# Mutations at a nanobody interface with sulfite reductase

The target is a sulfite reductase from Paracoccaceae, possibly a single domain of the protein. Its binding site consists mostly of loops, with some helix and strand, and mixes acidic side chains with hydrophobic ones.

Target sequence: MARAFQPKVLTANHLRSGAVVWRTVDGRWSADPREAELLTDEADAEVLLLKAQGEALEVIGPYLAEARPGLQGPELVHIRERLRATGPSAGLRVTQLEAL

Starting nanobody sequence: QVQLQESGGGLVQAGGSLRLSCAASGHTDSLRAVGWFRQAPGKEREFVGAIFLISGRASYADSVKDRFTISRDNAKNTVYLEMNNLKPEDTAVYYCAAILYPTRHLHREEVYDYWGQGTQVTVSS

Here is the predicted structure of the unmutated complex.
Amino acid sequence: MARAFQPKVLTANHLRSGAVVWRTVDGRWSADPREAELLTDEADAEVLLLKAQGEALEVIGPYLAEARPGLQGPELVHIRERLRATGPSAGLRVTQLEAL
Amino acid sequence: QVQLQESGGGLVQAGGSLRLSCAASGHTDSLRAVGWFRQAPGKEREFVGAIFLISGRASYADSVKDRFTISRDNAKNTVYLEMNNLKPEDTAVYYCAAILYPTRHLHREEVYDYWGQGTQVTVSS
Repeated sequence: MARAFQPKVLTANHLRSGAVVWRTVDGRWSADPREAELLTDEADAEVLLLKAQGEALEVIGPYLAEARPGLQGPELVHIRERLRATGPSAGLRVTQLEAL
Repeated sequence: QVQLQESGGGLVQAGGSLRLSCAASGHTDSLRAVGWFRQAPGKEREFVGAIFLISGRASYADSVKDRFTISRDNAKNTVYLEMNNLKPEDTAVYYCAAILYPTRHLHREEVYDYWGQGTQVTVSS
């Protein structure tokens, strides 16, 4: 019997810059939340989280955050994630967006 | 709500080129990807390719890889399908479709929220 899987985004902090980043469909880490893959399949999410945990030379603390589609990128369900996404480490900086 | 309008279809000789446009209107800032599909007479609709609107990265079905190119002009809210070296088997109604989030499942028609009405492309031998 399967439970309903709530959509997630895979997020972490970039090791060198500390920036909040999101996993893209093509396997990059982007500081632009509009590029964040919305994971709607639990098996995909689990595999991608495990893969991200093996990337400790690029990112720190990968985890799945509950989300829905949204105008400025995924709409993060929980207040802590919304604050993280809008804080100083998550701002849309042209150089960080272009580097990712 | 988003509306999609395809244009640029028509009759073209084999070996020729054609550019289709997919113009989006309405709440377009929420769009994250656009896919192109085609349906030949008597066949199921099939995936042609897709583009992620923020990054500009595109992917293609094997049958059209290296002949077709997808690009976007975000200022005009328009996505293009440039078709080169056209073959009679490319004859179909071409549809664009759009989705509100990036996904690895862009080849599946059921993930798309918005669809255009289609434009006919006919490639004569």

All structures and outcomes here are a model's predictions and have not been checked by experiment. Residues are numbered sequentially along each chain, not by an antibody scheme. Each round mutates the nanobody and is compared with the working design, the best one found up to that point.

## CDR3 and the edge of CDR1

Round 1 introduces Leu100→Asp + Pro102→Asn in CDR3, and predicted affinity rises. Leu100 only grazes target Pro69, whereas Asp100 rests against it. Pro102 lies against target Glu35 and Ala36 and forms a main-chain hydrogen bond with target Leu38. Asn102 keeps that bond and the Ala36 contact, and adds hydrogen bonds to the backbone of target Arg34 and Ala36. Its amide plausibly suits this exposed backbone, although the two mutations cannot be credited separately. Both enter the working design.

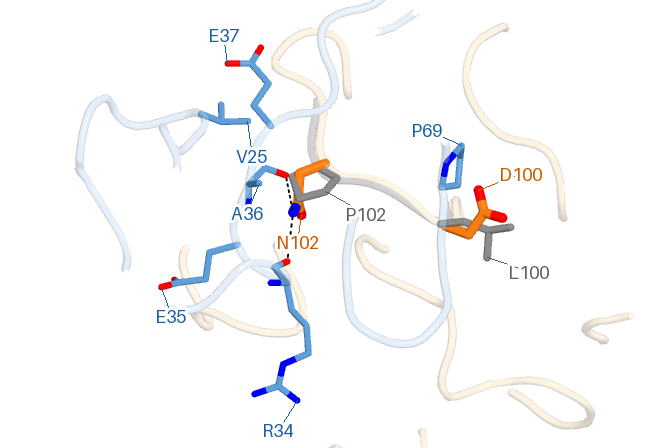
Leu100→Asp + Pro102→Asn near target Arg34, Ala36 and Pro69, with old side chains in gray, new ones in orange and target residues in blue. Dashes in these pictures mark polar contacts in a single prediction; the text counts only contacts that most of the models share.

In round 2, Arg104→Tyr in CDR3 is predicted to be severely damaging. Arg104 forms a salt bridge with target Glu37 and leans on target Leu48; with tyrosine, the model cannot place the nanobody reliably. Losing a long, positive side chain beside an acidic residue is the likely cause, and arginine stays.

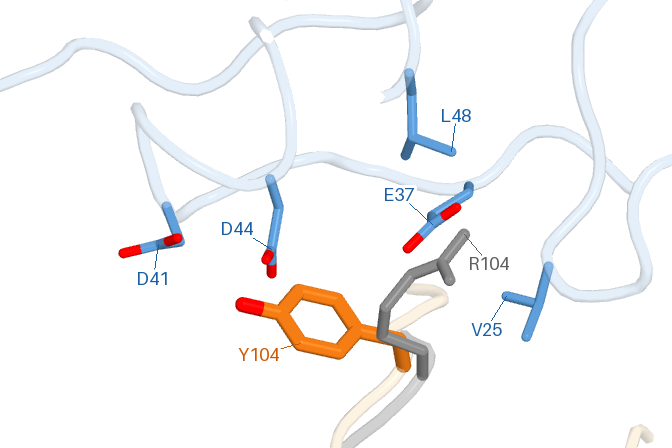
Arg104→Tyr, laid onto the earlier design's pose, near target Glu37, Asp44 and Leu48.

Ser30→Ala in CDR1, tested in round 3, is predicted to be tolerated, with no clear gain. Either residue only brushes target Leu71, so the hydroxyl appears to contribute little. The working design keeps serine.

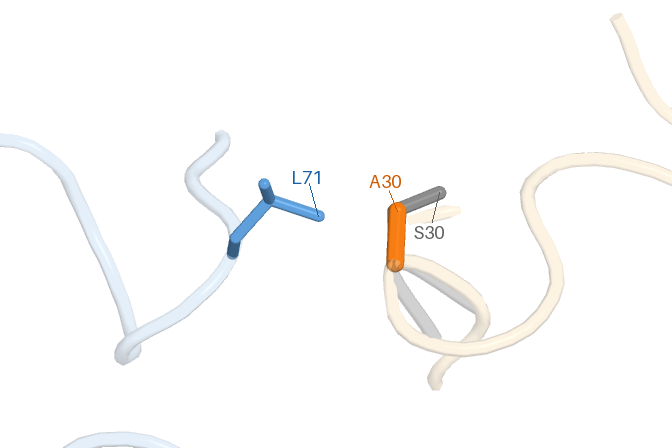
Ser30→Ala beside target Leu71.

Round 4 combines Asp29→Glu + Arg104→Pro and gives a much poorer predicted binder. No dependable binding mode emerges. Asp29 in CDR1 has only a marginal contact with target Leu71, while proline at 104 cannot form the salt bridge to target Glu37. Round 2 makes the lost arginine the stronger suspect. Neither mutation is kept.

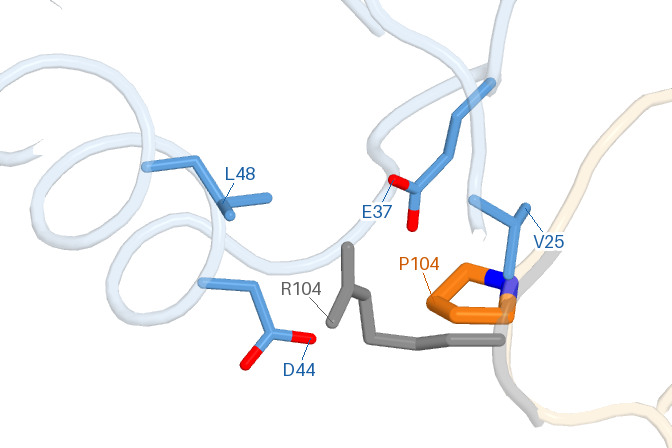
Arg104→Pro, laid onto the earlier design's pose, near target Glu37, Asp44 and Leu48.

## CDR2 and supporting loop positions

With Ile54→Glu in CDR2, in round 5, predicted affinity falls sharply. Ile54 sits against target Arg34 and Glu35, but glutamate holds no lasting contact. Binder Arg32 also loses its packing against target Arg34, and binder Arg57 its packing against target Asp26. New contacts from binder Ser30 to target Leu71 and binder Tyr101 to target Thr40 do not compensate. A carboxylate may be unwelcome so close to target Glu35, and isoleucine is retained.

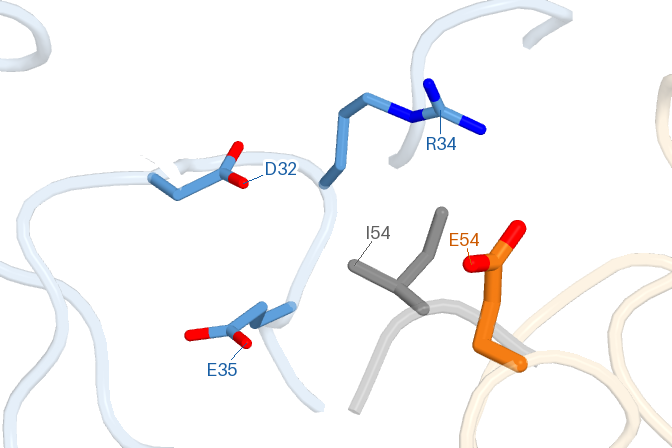
Ile54→Glu near target Asp32, Arg34 and Glu35.

Round 6 makes Ile99→Ala in CDR3, which is predicted to be helpful. Neither residue touches the target consistently, so the contacts do not explain the gain. The smaller side chain might let the loop settle differently. Ala99 is carried forward.

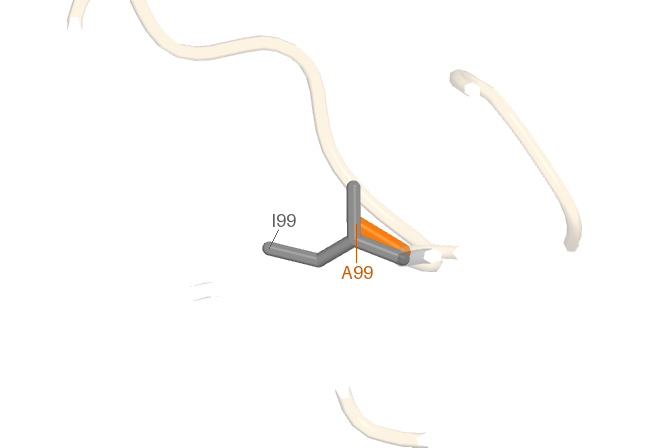
Ile99→Ala, with no target residue close enough to be drawn.

For Ala33→Ile + Ser55→Thr, in round 7, the predicted effect is positive. Position 33 in CDR1 makes no stable target contact before or after. In CDR2, Ser55 skims target Arg28 and Glu35, whereas Thr55 settles against Glu35 as binder Ile54 gives up its own contact there. The extra methyl group may improve the fit, but an indirect contribution from Ile33 is also possible. The working design takes both.

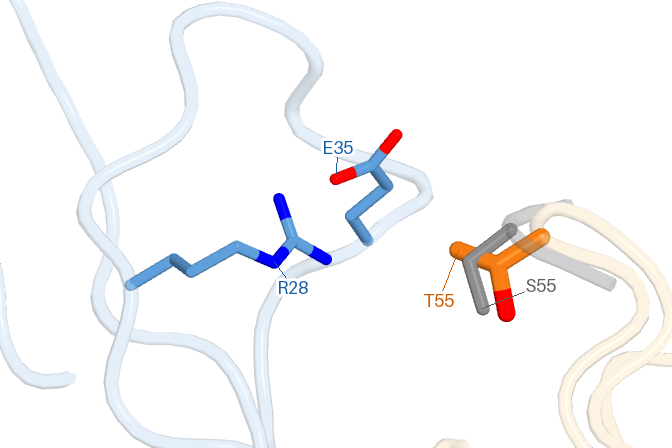
Ser55→Thr near target Arg28 and Glu35.

Round 8, Phe52→Ser + Arg57→His in CDR2, is predicted to be very harmful. Phe52 covers target Val25 and Arg57 lies along target Asp26, and neither replacement maintains a contact. Binder Ile54 regains target Glu35, and binder Asn102 gains a hydrogen bond to that residue's backbone and packing against target Ala36, but these are not enough. The shorter side chains probably cannot reach this target loop, though their shares of the loss are unknown. Both are discarded.

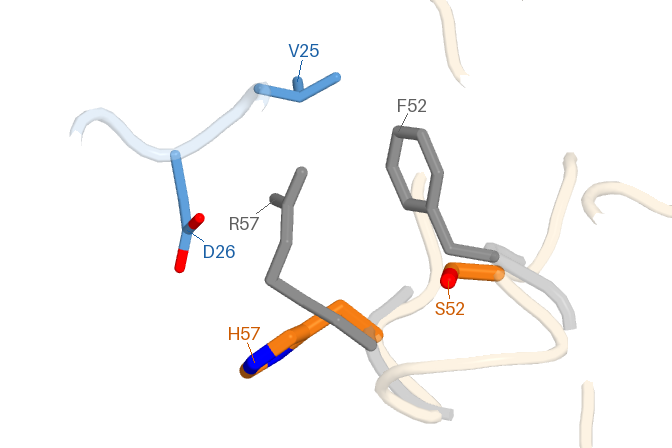
Phe52→Ser + Arg57→His opposite target Val25 and Asp26.

## CDR1 and CDR3 around target Arg34

Round 9 pairs Arg32→Gln in CDR1 with Asp100→Lys in CDR3, yielding a poorer predicted binder. Binder Arg32 lies against target Arg34 and hydrogen-bonds to the backbone of target Leu71. The shorter glutamine loses that bond and only grazes target Arg34 and Gly73. Lys100 loosens the contact with target Pro69, while binder Tyr101 gains one with target Thr40. Either weakened contact could account for the decline, and the pair is dropped.

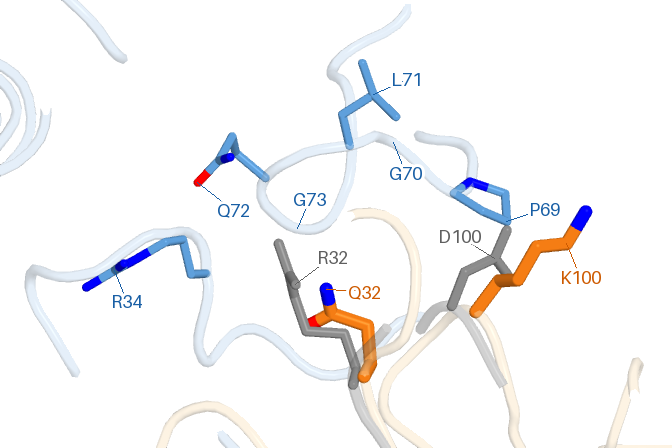
Arg32→Gln + Asp100→Lys near target Arg34, Pro69, Leu71 and Gly73.

Predicted affinity falls steeply with Arg32→Glu + Arg108→Lys in round 10. The model finds no trustworthy placement. Arg108 in CDR3 is only just in reach of target Asp41, and lysine preserves its charge. The charge reversal at binder position 32 is therefore the likelier cause, since glutamate cannot donate a hydrogen bond to the backbone of target Leu71. Both arginines remain.

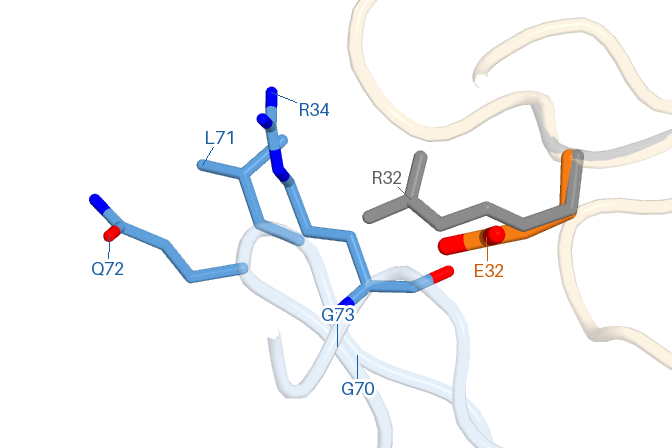
Arg32→Glu, laid onto the earlier design's pose, near target Arg34, Gly70 and Leu71.

In round 11, Tyr101→Trp + Asn102→Arg in CDR3 has a strongly negative predicted effect. Tyr101 rests against target Leu38 and Pro69, and Asn102 bonds to the adjacent target backbone. The variant's position is too uncertain to assign contacts. Two larger side chains may overcrowd this part of the interface, and neither is adopted.

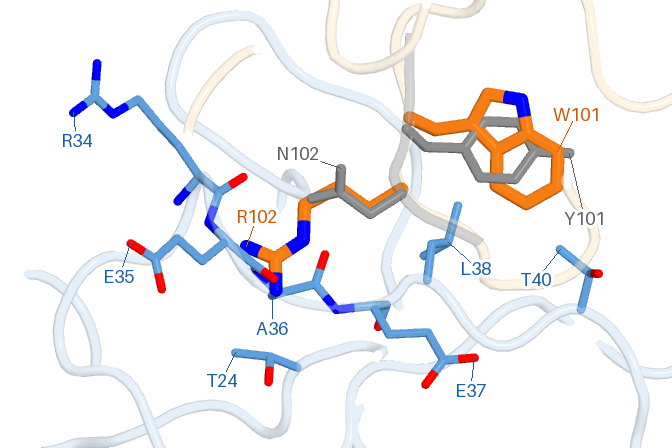
Tyr101→Trp + Asn102→Arg, laid onto the earlier design's pose, near target Arg34, Ala36 and Leu38.

Arg32→Leu + Asn102→Pro, in round 12, is predicted to be highly damaging. Neither new side chain can supply its predecessor's hydrogen bonds, to target Leu71 and to target Arg34 and Ala36 respectively, and no reliable complex results. Proline at 102 was compatible with the starting interface, so the loss at binder position 32, or the combination, may matter more. The working design is unchanged.

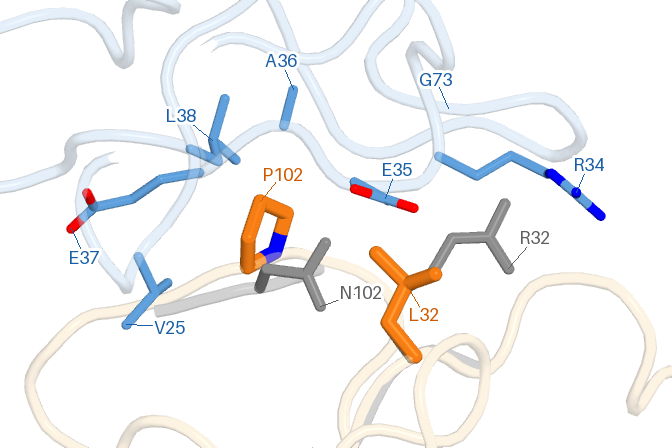
Arg32→Leu + Asn102→Pro, laid onto the earlier design's pose, near target Arg34, Ala36 and Leu38.

Round 13 tests Asn102→His + Arg108→Tyr in CDR3, a far poorer predicted binder. Its placement on the target is unresolved. Histidine is polar, but its ring may not reproduce asparagine's fit against the backbone of target Arg34 and Ala36. Tyrosine also removes a positive charge near target Asp41, so the cause is ambiguous. Both are set aside.

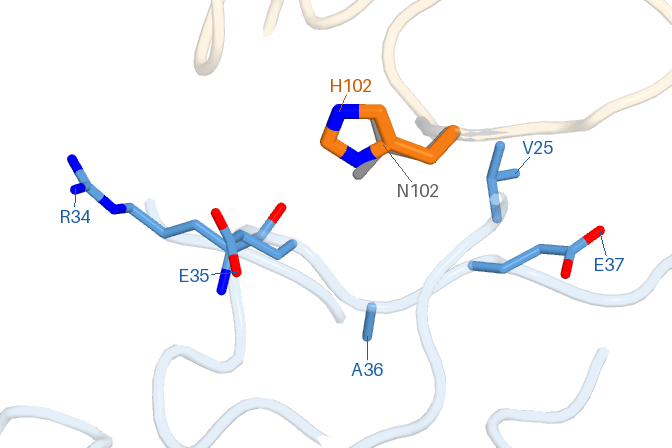
Asn102→His near target Arg34, Glu35, Ala36 and Glu37.

## The surface around target Val25

In round 14, Thr103→Val in CDR3 is predicted to be very harmful. Threonine lightly touches target Val25 and Glu37, and valine, just as lightly, Val25 and Leu38. Binder Asp100 loses target Pro69, while binder Ile54 regains target Glu35. These small shifts hardly explain so large a loss. Because the two side chains are similar in shape, the hydroxyl may help organize the loop. Threonine stays.

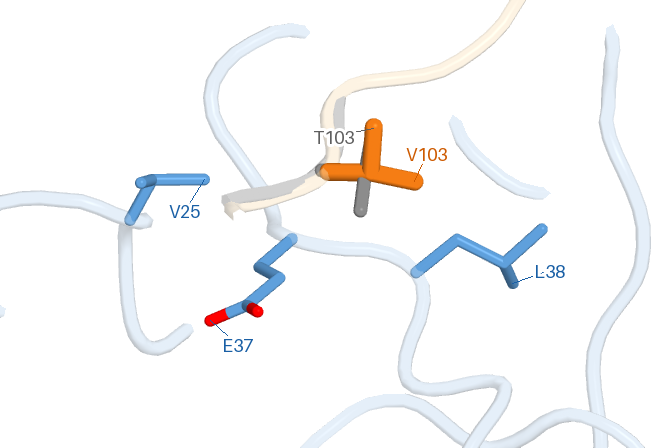
Thr103→Val near target Val25, Glu37 and Leu38.

Round 15 makes Phe52→Tyr in CDR2, and predicted affinity is essentially unchanged. Both rings lie against target Val25, suggesting that the aromatic surface matters and the hydroxyl adds little. Phenylalanine is retained.

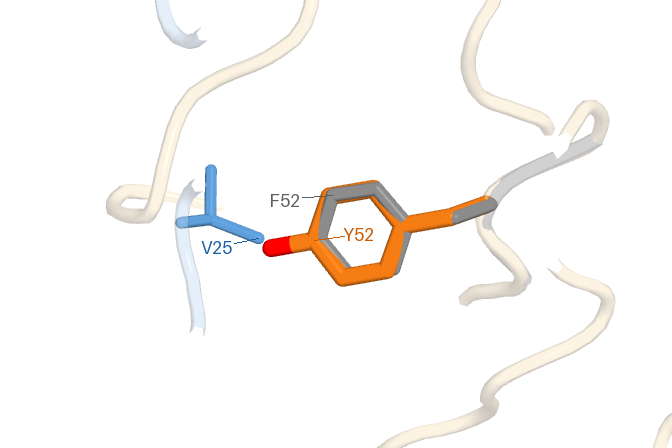
Phe52→Tyr against target Val25.

The predicted effect of Asp100→Pro + Asn102→Val, in round 16, is strongly negative. Pro100 keeps only a faint contact with target Pro69. Val102 preserves the main-chain bond to target Leu38 and nestles against target Val25 and Glu37, but lacks the hydrogen bonds to target Arg34 and Ala36. The new packing seems a poor substitute, although proline may also strain CDR3. Neither mutation is carried forward.

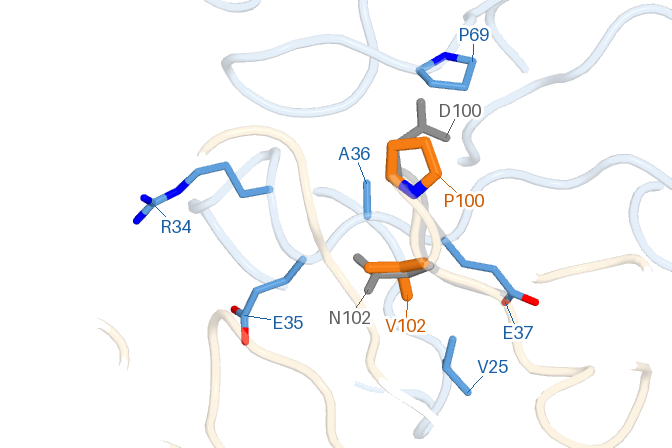
Asp100→Pro + Asn102→Val near target Val25, Arg34, Ala36, Glu37 and Pro69.

## The resulting interface

The best design is the one from round 7, carrying Ala33→Ile + Ser55→Thr + Ile99→Ala + Leu100→Asp + Pro102→Asn. It is a much better predicted binder than the starting nanobody, and its interface is modelled with confidence.

Final nanobody sequence: QVQLQESGGGLVQAGGSLRLSCAASGHTDSLRIVGWFRQAPGKEREFVGAIFLITGRASYADSVKDRFTISRDNAKNTVYLEMNNLKPEDTAVYYCAAADYNTRHLHREEVYDYWGQGTQVTVSS

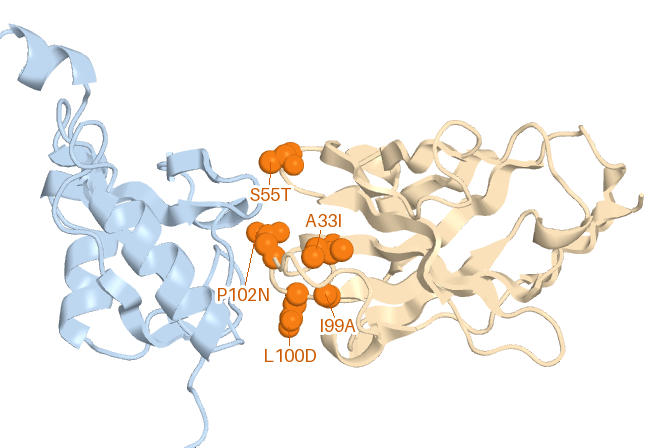
The whole final complex, with the target in pale blue, the binder in pale orange and side chains that differ from the start as orange spheres.

## What the predictions favor

In CDR3, the predictions favor arginine at 104 to pair with target Glu37, a compact amide at 102 to bond with the backbone of target Arg34 and Ala36, and threonine at 103. Binder Asp100 and Tyr101 cover target Pro69, with the tyrosine also reaching target Leu38. Binder His105 hydrogen-bonds to target Asp44, although no round tests it. Alanine is preferred to isoleucine at 99, despite lying outside the contact surface.

In CDR1, the model favors arginine at 32, which reaches both target Arg34 and the backbone of target Leu71; Ile33 is supported only together with Thr55. In CDR2, it favors an aromatic ring at 52 over target Val25, isoleucine at 54 against target Arg34, threonine at 55 against target Glu35, and arginine at 57 beside target Asp26.

Single mutations argue against removing binder Arg104, placing an acid at 54 or exchanging the hydroxyl at 103 for a methyl group. Paired mutations argue, less conclusively, against replacing binder Arg32 or Asn102, or shortening the side chains at 52 and 57.